The binder covered a mostly helical surface on a TetR family transcriptional regulator, where exposed hydrophobic side chains lay among charged ones beside a short loop. It was a nanobody, numbered here sequentially along its chain, as is the target.

Target sequence: MKALIDEQLNEALQRVRSPEHGSTARDLVDTVAEGTPEAIMAWLRRTSDNWPAIRPIIRIGRDASVVDPDLPDLVERWLEEAISDIEDGLTAAGRLAPHQRHFRGVLAMSQLDYVAQHWDHADWKLDREQMLEELGASWVRLLT

Starting nanobody: EVQLVESGGGLVQAGGSLRLSCVASGINIKDSLLAWYRQPPGNERDWVATIALDIIAYADSVKGRFTVSRDNAKNTLYLQMNSLEPEDTATYYCWDFRYNIWGQGTLVTVSS

Predicted starting complex, target first:
Amino acid sequence: MKALIDEQLNEALQRVRSPEHGSTARDLVDTVAEGTPEAIMAWLRRTSDNWPAIRPIIRIGRDASVVDPDLPDLVERWLEEAISDIEDGLTAAGRLAPHQRHFRGVLAMSQLDYVAQHWDHADWKLDREQMLEELGASWVRLLT
Amino acid sequence: EVQLVESGGGLVQAGGSLRLSCVASGINIKDSLLAWYRQPPGNERDWVATIALDIIAYADSVKGRFTVSRDNAKNTLYLQMNSLEPEDTATYYCWDFRYNIWGQGTLVTVSS
Repeated sequence: MKALIDEQLNEALQRVRSPEHGSTARDLVDTVAEGTPEAIMAWLRRTSDNWPAIRPIIRIGRDASVVDPDLPDLVERWLEEAISDIEDGLTAAGRLAPHQRHFRGVLAMSQLDYVAQHWDHADWKLDREQMLEELGASWVRLLT
Repeated sequence: EVQLVESGGGLVQAGGSLRLSCVASGINIKDSLLAWYRQPPGNERDWVATIALDIIAYADSVKGRFTVSRDNAKNTLYLQMNSLEPEDTATYYCWDFRYNIWGQGTLVTVSS
């Protein structure tokens, strides 16, 4: 069973690595289902390239003084969707007890959210790759 | 099932204009966080602009020259590029946050 699951996961990852992702767009689900340090780190590196694009929108959505009333709900929905993707990946892999899965997603996403929002101006005495390695190690512990 | 397709690229003189399109299928762009990126020849991809709901953010290098809009009925994202410069030469991509999906890109070449 484990060898067949690993083979299916490797085939799914090859499809995600294609320049066109159109039909296989559950990248976080697949990453968590594979659950290797290498898959998690690759996902975090790809995602971190996009933090500059996302951060302004998330900050506006969390600023109570200037917030469109609909934007806070949308931002919260995106976070809940990512948590659900993590839970789905853990479920597909049969990893962790069912009652743990959702909250492990909550913990993983809370770490990523805080880091992504503050990384551009905080002095954490780490460079970007070192910071991603620490976040990745934490995710490996939470999700494997 | 989720797919993004860019079009509208081409060759244009400096100072000219182009409008790029990104047609989405498998998602509803009204509720999506979508972005435009560009990759100059031989360089890394650069963020250009992001839209979510009524909020749009632009990179400093394109503010005042580029405008993002969308047509929800056509499920299409647009990038209007004005006052183009040779430095704007790149392959332009649209990107969806939820699924982490990229289109194949459309090439814009700005000649001096």

All structures and outcomes here were computed, with each verdict resting on a modelled interface and none on an experiment.

At the start, the binder's framework residues Tyr37 and Trp47 rested on the target's Ala53, whose backbone formed a hydrogen bond with Thr50 of CDR2. Also in CDR2, Ile55 lay against the target's Ile57 and Ile60, and Ala57 against Pro56. From CDR3, Trp95 and Phe97 covered the target's Ile54, while Ile101 reached His21.

## Round 1: L33F

L33F, in CDR1, came out behind the starting design in the prediction. Leu33 had only grazed the target's Ile57 and Trp78. A larger ring might have filled that space, but the variant could not be placed with confidence, leaving the loss unexplained.

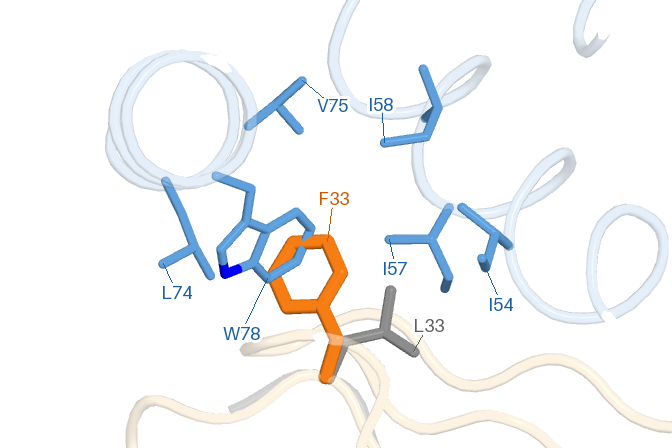
L33F laid onto the earlier pose, with the old side chain in gray, the new one in orange and target residues, including Ile54, Ile57 and Trp78, in blue. Throughout, dashed lines are the polar contacts of just the one model drawn; only those that persist from model to model count as bonds in the text.

## Round 2: D31Q, L53I, A57F

Together, D31Q, L53I and A57F finished behind in the prediction. The binder's Asp31 and Leu53 had made no consistent contact, while Ala57 had touched the target's Pro56. Phenylalanine may have been too bulky there, but no reliable pose emerged, and no mutation could be singled out.

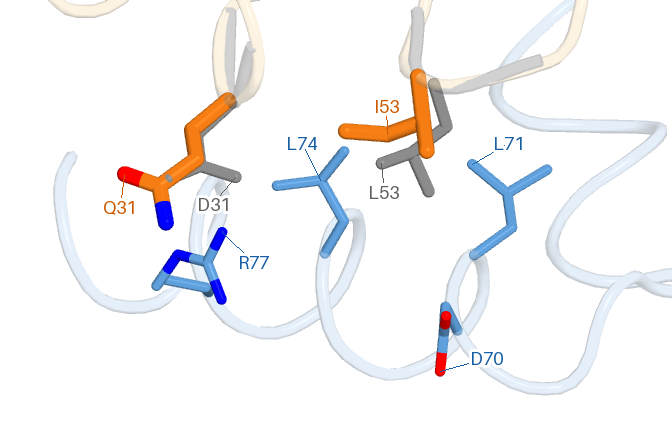
L53I and D31Q laid onto the earlier pose near the target's Leu74 and Arg77.

## Round 3: L33F, I55L, F97N

The prediction put L33F, I55L and F97N ahead, making this the best design so far. In a shifted pose, Phe33 nestled against the target's Ile54, Ile57 and Trp78. Leu55 kept its predecessor's contacts and added Leu74, whereas Asn97 only brushed Ile54 and Trp78. The binder's Asp31 gained a salt bridge to Arg77, and its N-terminus met the target's loop at Ser23 and Thr24.

Since L33F alone had lost, any benefit from it apparently depended on its companions. Perhaps removing the ring at position 97 made room for one at 33.

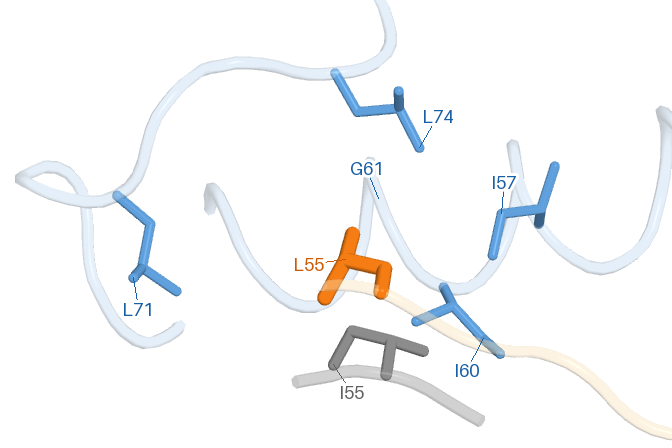
I55L beside the target's Ile57, Ile60 and Leu74.

## Round 4: D31G, F33W, A52N

D31G, F33W and A52N came out far behind in the prediction. Glycine removed the charge paired with the target's Arg77, tryptophan enlarged a ring already in close contact, and asparagine put a polar group where Ala52 had touched Leu74. Any of these could have hurt, and there was no dependable pose to tell them apart.

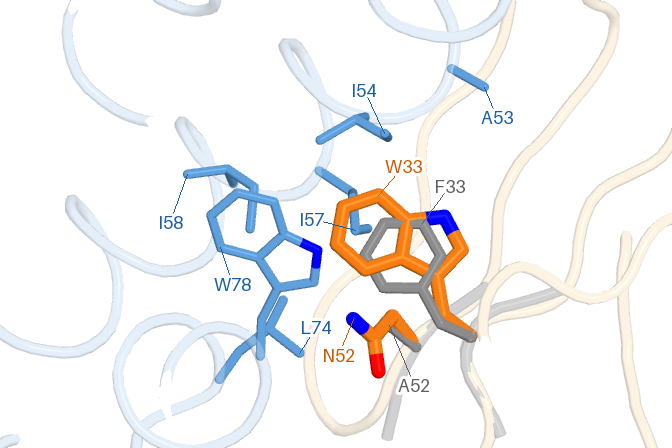
F33W and A52N laid onto the earlier pose, with the target's Ile54, Ile57, Leu74 and Trp78.

## Round 5: D31T, A35G, T50N

With D31T, A35G and T50N, the design fell far behind in the prediction. Before the change, Asp31 had paired with the target's Arg77, Ala35 had skimmed Ala53, and Thr50 had bonded to the Ala53 backbone while touching Ile57. Asparagine can also donate a hydrogen bond, though with a different reach. The variant's placement was uncertain, so the cause stayed open.

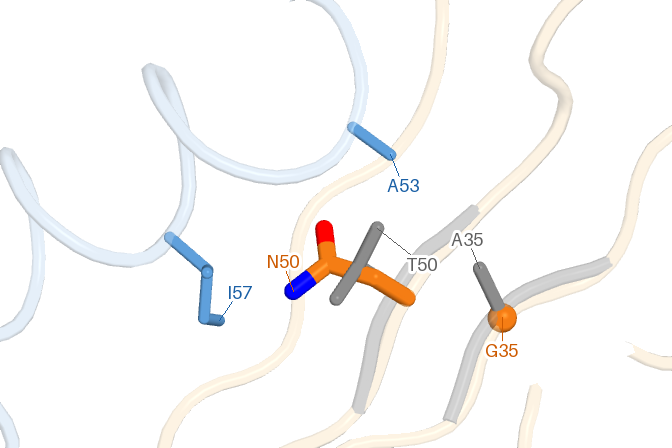
T50N and A35G laid onto the earlier pose by the target's Ala53 and Ile57.

## Round 6: I56L

I56L, a conservative swap in CDR2, landed far behind in the prediction. Both side chains made only glancing contact with the target's Ile57 and Ile60, so local contacts did not explain it. The pose moved, however: the N-terminal contacts vanished, and the binder's Asp31 traded Arg77 for Arg15. Isoleucine's branching close to the backbone may have helped hold CDR2 in shape.

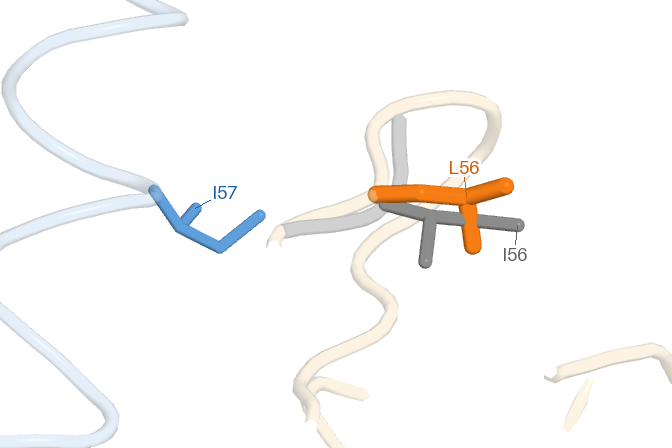
I56L near the target's Ile57, with the old binder laid onto the new pose.

## Round 7: F33W, L55E, Y99K

The combination of F33W, L55E and Y99K was far behind in the prediction and yielded no trustworthy pose. Besides enlarging Phe33, it put a charge where Leu55 had met the target's hydrophobic Ile57, Ile60 and Leu74. It also replaced Tyr99, which had lain on the target's Ala25 and Arg26, with a lysine that the arginine might repel.

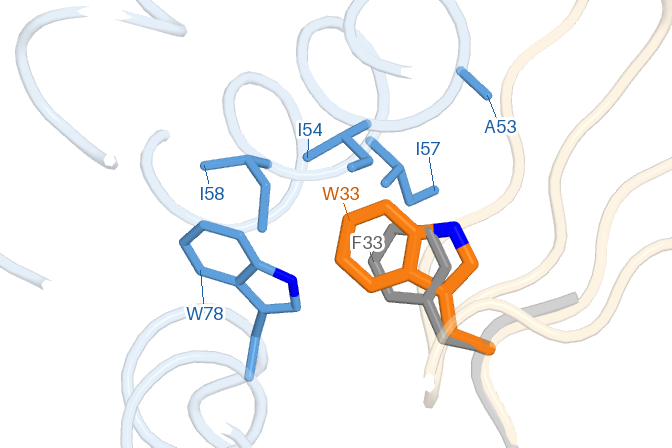
F33W laid onto the earlier pose among the target's Ile54, Ile57 and Trp78.

## Round 8: T50V, L55F, I101A

T50V, L55F and I101A also trailed far behind in the prediction. Valine lacks the hydroxyl that presumably bonded to the target's Ala53, phenylalanine may have crowded the site Leu55 had filled, and alanine shortened a side chain that had touched Ser23. Without a credible pose, these remained possibilities.

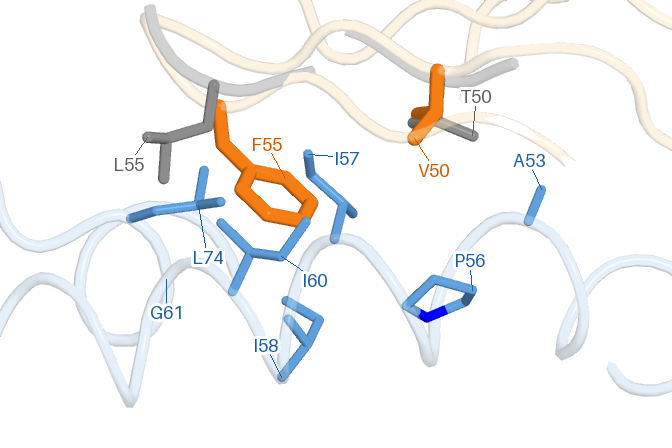
L55F and T50V laid onto the earlier pose, with the target's Ala53, Ile57, Ile60 and Leu74.

## Round 9: D31N

On its own, D31N came out far behind in the prediction. Asp31 had engaged the target's Arg77 through both a salt bridge and a backbone hydrogen bond. Asparagine has nearly the same shape but no charge, so although the variant's pose was unresolved, the result suggested that this design relied on an acid near Arg77.

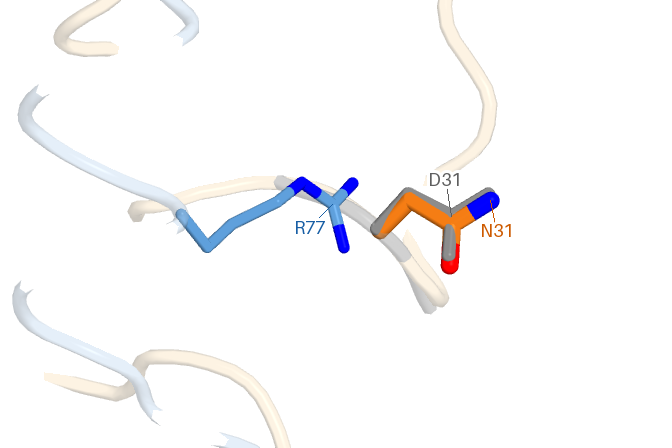
D31N laid onto the earlier pose next to the target's Arg77.

## Round 10: A52D

A52D left the design far behind in the prediction. The binder's Ala52 had rested on the target's Leu74. No convincing pose was found for the aspartate, but a charge pressed against leucine would probably shed water without gaining a partner.

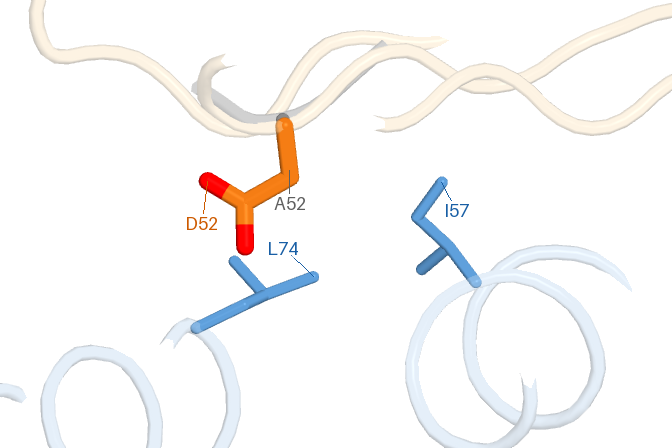
A52D laid onto the earlier pose near the target's Ile57 and Leu74.

## Round 11: D31F, A57G, I101L

The prediction placed D31F, A57G and I101L far behind. The acid facing the target's Arg77 was gone again, as was the methyl group against Pro56 and Ile57, and the side chain on Ser23 was reshaped. Losing the acid may have been enough, as in round 9, but the pose was too uncertain to say.

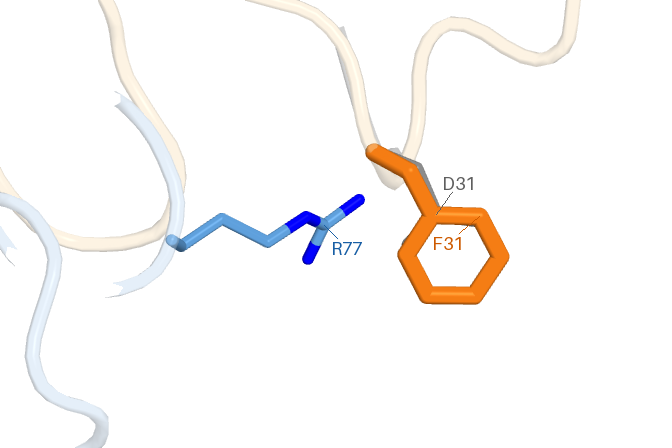
D31F laid onto the earlier pose beside the target's Arg77.

## Round 12: L53E

L53E came out ahead in the prediction and became the best design so far. Like Leu53, Glu53 lay against the target's Leu74, but it also formed a salt bridge with Arg77, replacing the one from Asp31. Glutamate probably suited this boundary because its carbon stem can touch a hydrophobic residue while its tip reaches a charge. Elsewhere, the binder's Ala52 moved from Leu74 to Trp78, and Arg98 gained a backbone hydrogen bond with the target's Asp27.

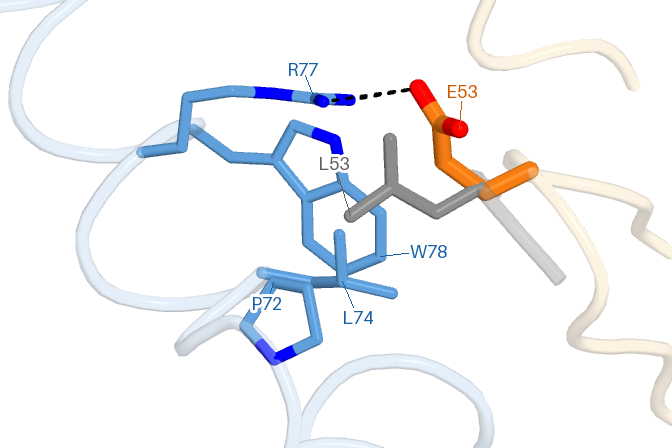
L53E with the target's Leu74, Arg77 and Trp78.

## Round 13: E53H

E53H dropped behind in the prediction. Histidine still touched the target's Leu74, but offered Arg77 a hydrogen bond in place of the salt bridge, and the binder's Arg98 lost its bond to Asp27. With both leucine and histidine trailing glutamate, negative charge seemed to be what this position rewarded.

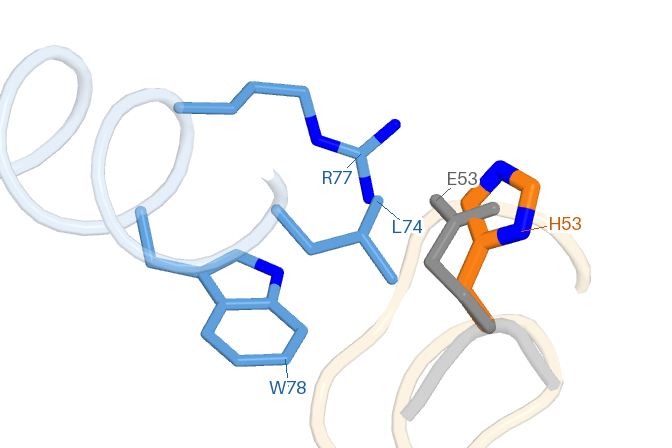
E53H facing the target's Leu74 and Arg77.

## Round 14: Y99R

Y99R, in CDR3, ended far behind in the prediction. Tyr99 had lain against the target's Ala25 and Arg26, which the new arginine scarcely reached. The binder's neighbouring Arg98 and Asn100 also lost their hydrogen bonds to Asp27. Trading a flat ring for a positive charge beside Arg26 likely unsettled this whole stretch.

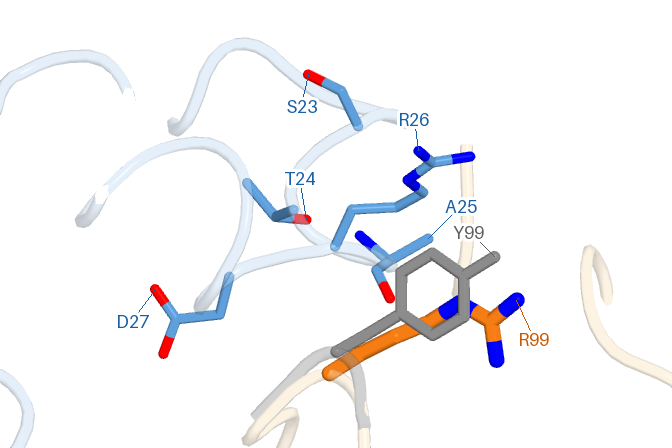
Y99R by the target's Ala25, Arg26 and Asp27.

## Round 15: I101S

In the prediction, I101S came out behind. Ile101 had only lightly touched the target's Glu20, Gly22 and Ser23, and serine made no lasting contact. The pose shifted, and the CDR3 hydrogen bonds to Asp27 disappeared, suggesting that isoleucine had helped position the loop.

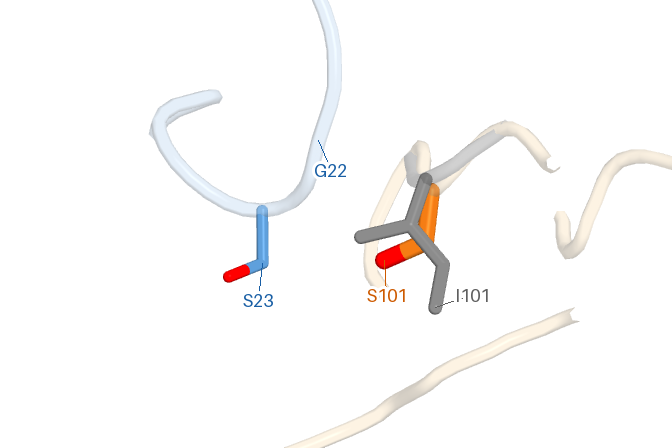
I101S near the target's Gly22 and Ser23, with the old binder laid onto the new pose.

## Round 16: A52Y

A52Y moved ahead in the prediction and was kept. Where Ala52 had touched only the target's Trp78, Tyr52 spanned both Leu74 and Trp78. The binder's Asn97 gained a hydrogen bond to Trp78, and Leu55 shifted from Ile60 to Gly61. Set beside A52D, this suggested that the site had room for a large ring but little tolerance for an acid.

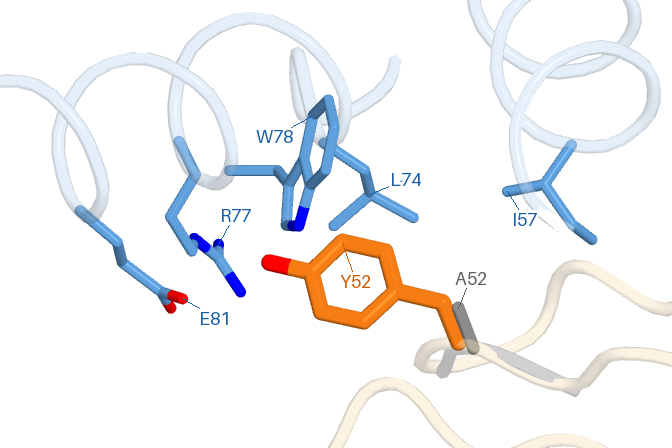
A52Y alongside the target's Leu74, Arg77 and Trp78.

## What the target wanted

The best design overall carried L33F, A52Y, L53E, I55L and F97N. It came out far ahead of the start in the prediction, with a confidently modelled interface.

Final nanobody: EVQLVESGGGLVQAGGSLRLSCVASGINIKDSFLAWYRQPPGNERDWVATIYEDLIAYADSVKGRFTVSRDNAKNTLYLQMNSLEPEDTATYYCWDNRYNIWGQGTLVTVSS

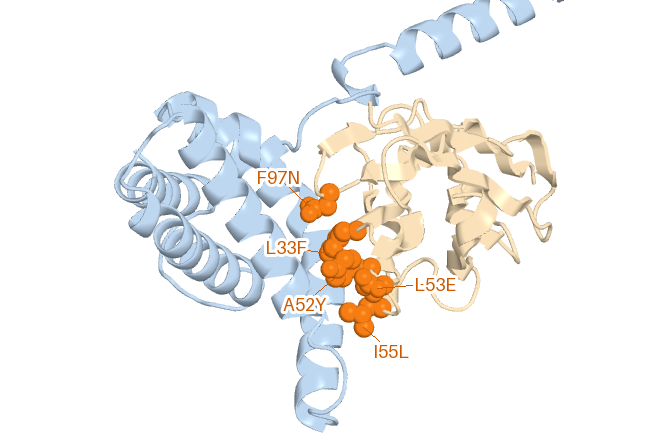
The whole final complex, with the target in pale blue, the binder in pale orange and side chains that differ from the start as orange spheres.

The predictions favored covering the target's Ile54, Ile57, Leu74 and Trp78 with aromatic and aliphatic side chains: the binder's Phe33, Tyr52, Leu55 and Trp95, with Phe33 succeeding only alongside Leu55 and Asn97. They also favored an acid facing the target's Arg77, supplied first by Asp31 and later by Glu53. Around that core, the binder's Tyr37, Trp47 and Thr50 held the target's Ala53, while Tyr99 lay on Ala25 and Arg26, and Arg98 and Asn100 bonded to Asp27.

The predictions disfavored neutralizing the acid paired with Arg77, placing an acid at binder position 52, or putting arginine at 99. They also argued for keeping the binder's Ile56 and Ile101, which hardly touched the target but whose replacement shifted the whole pose.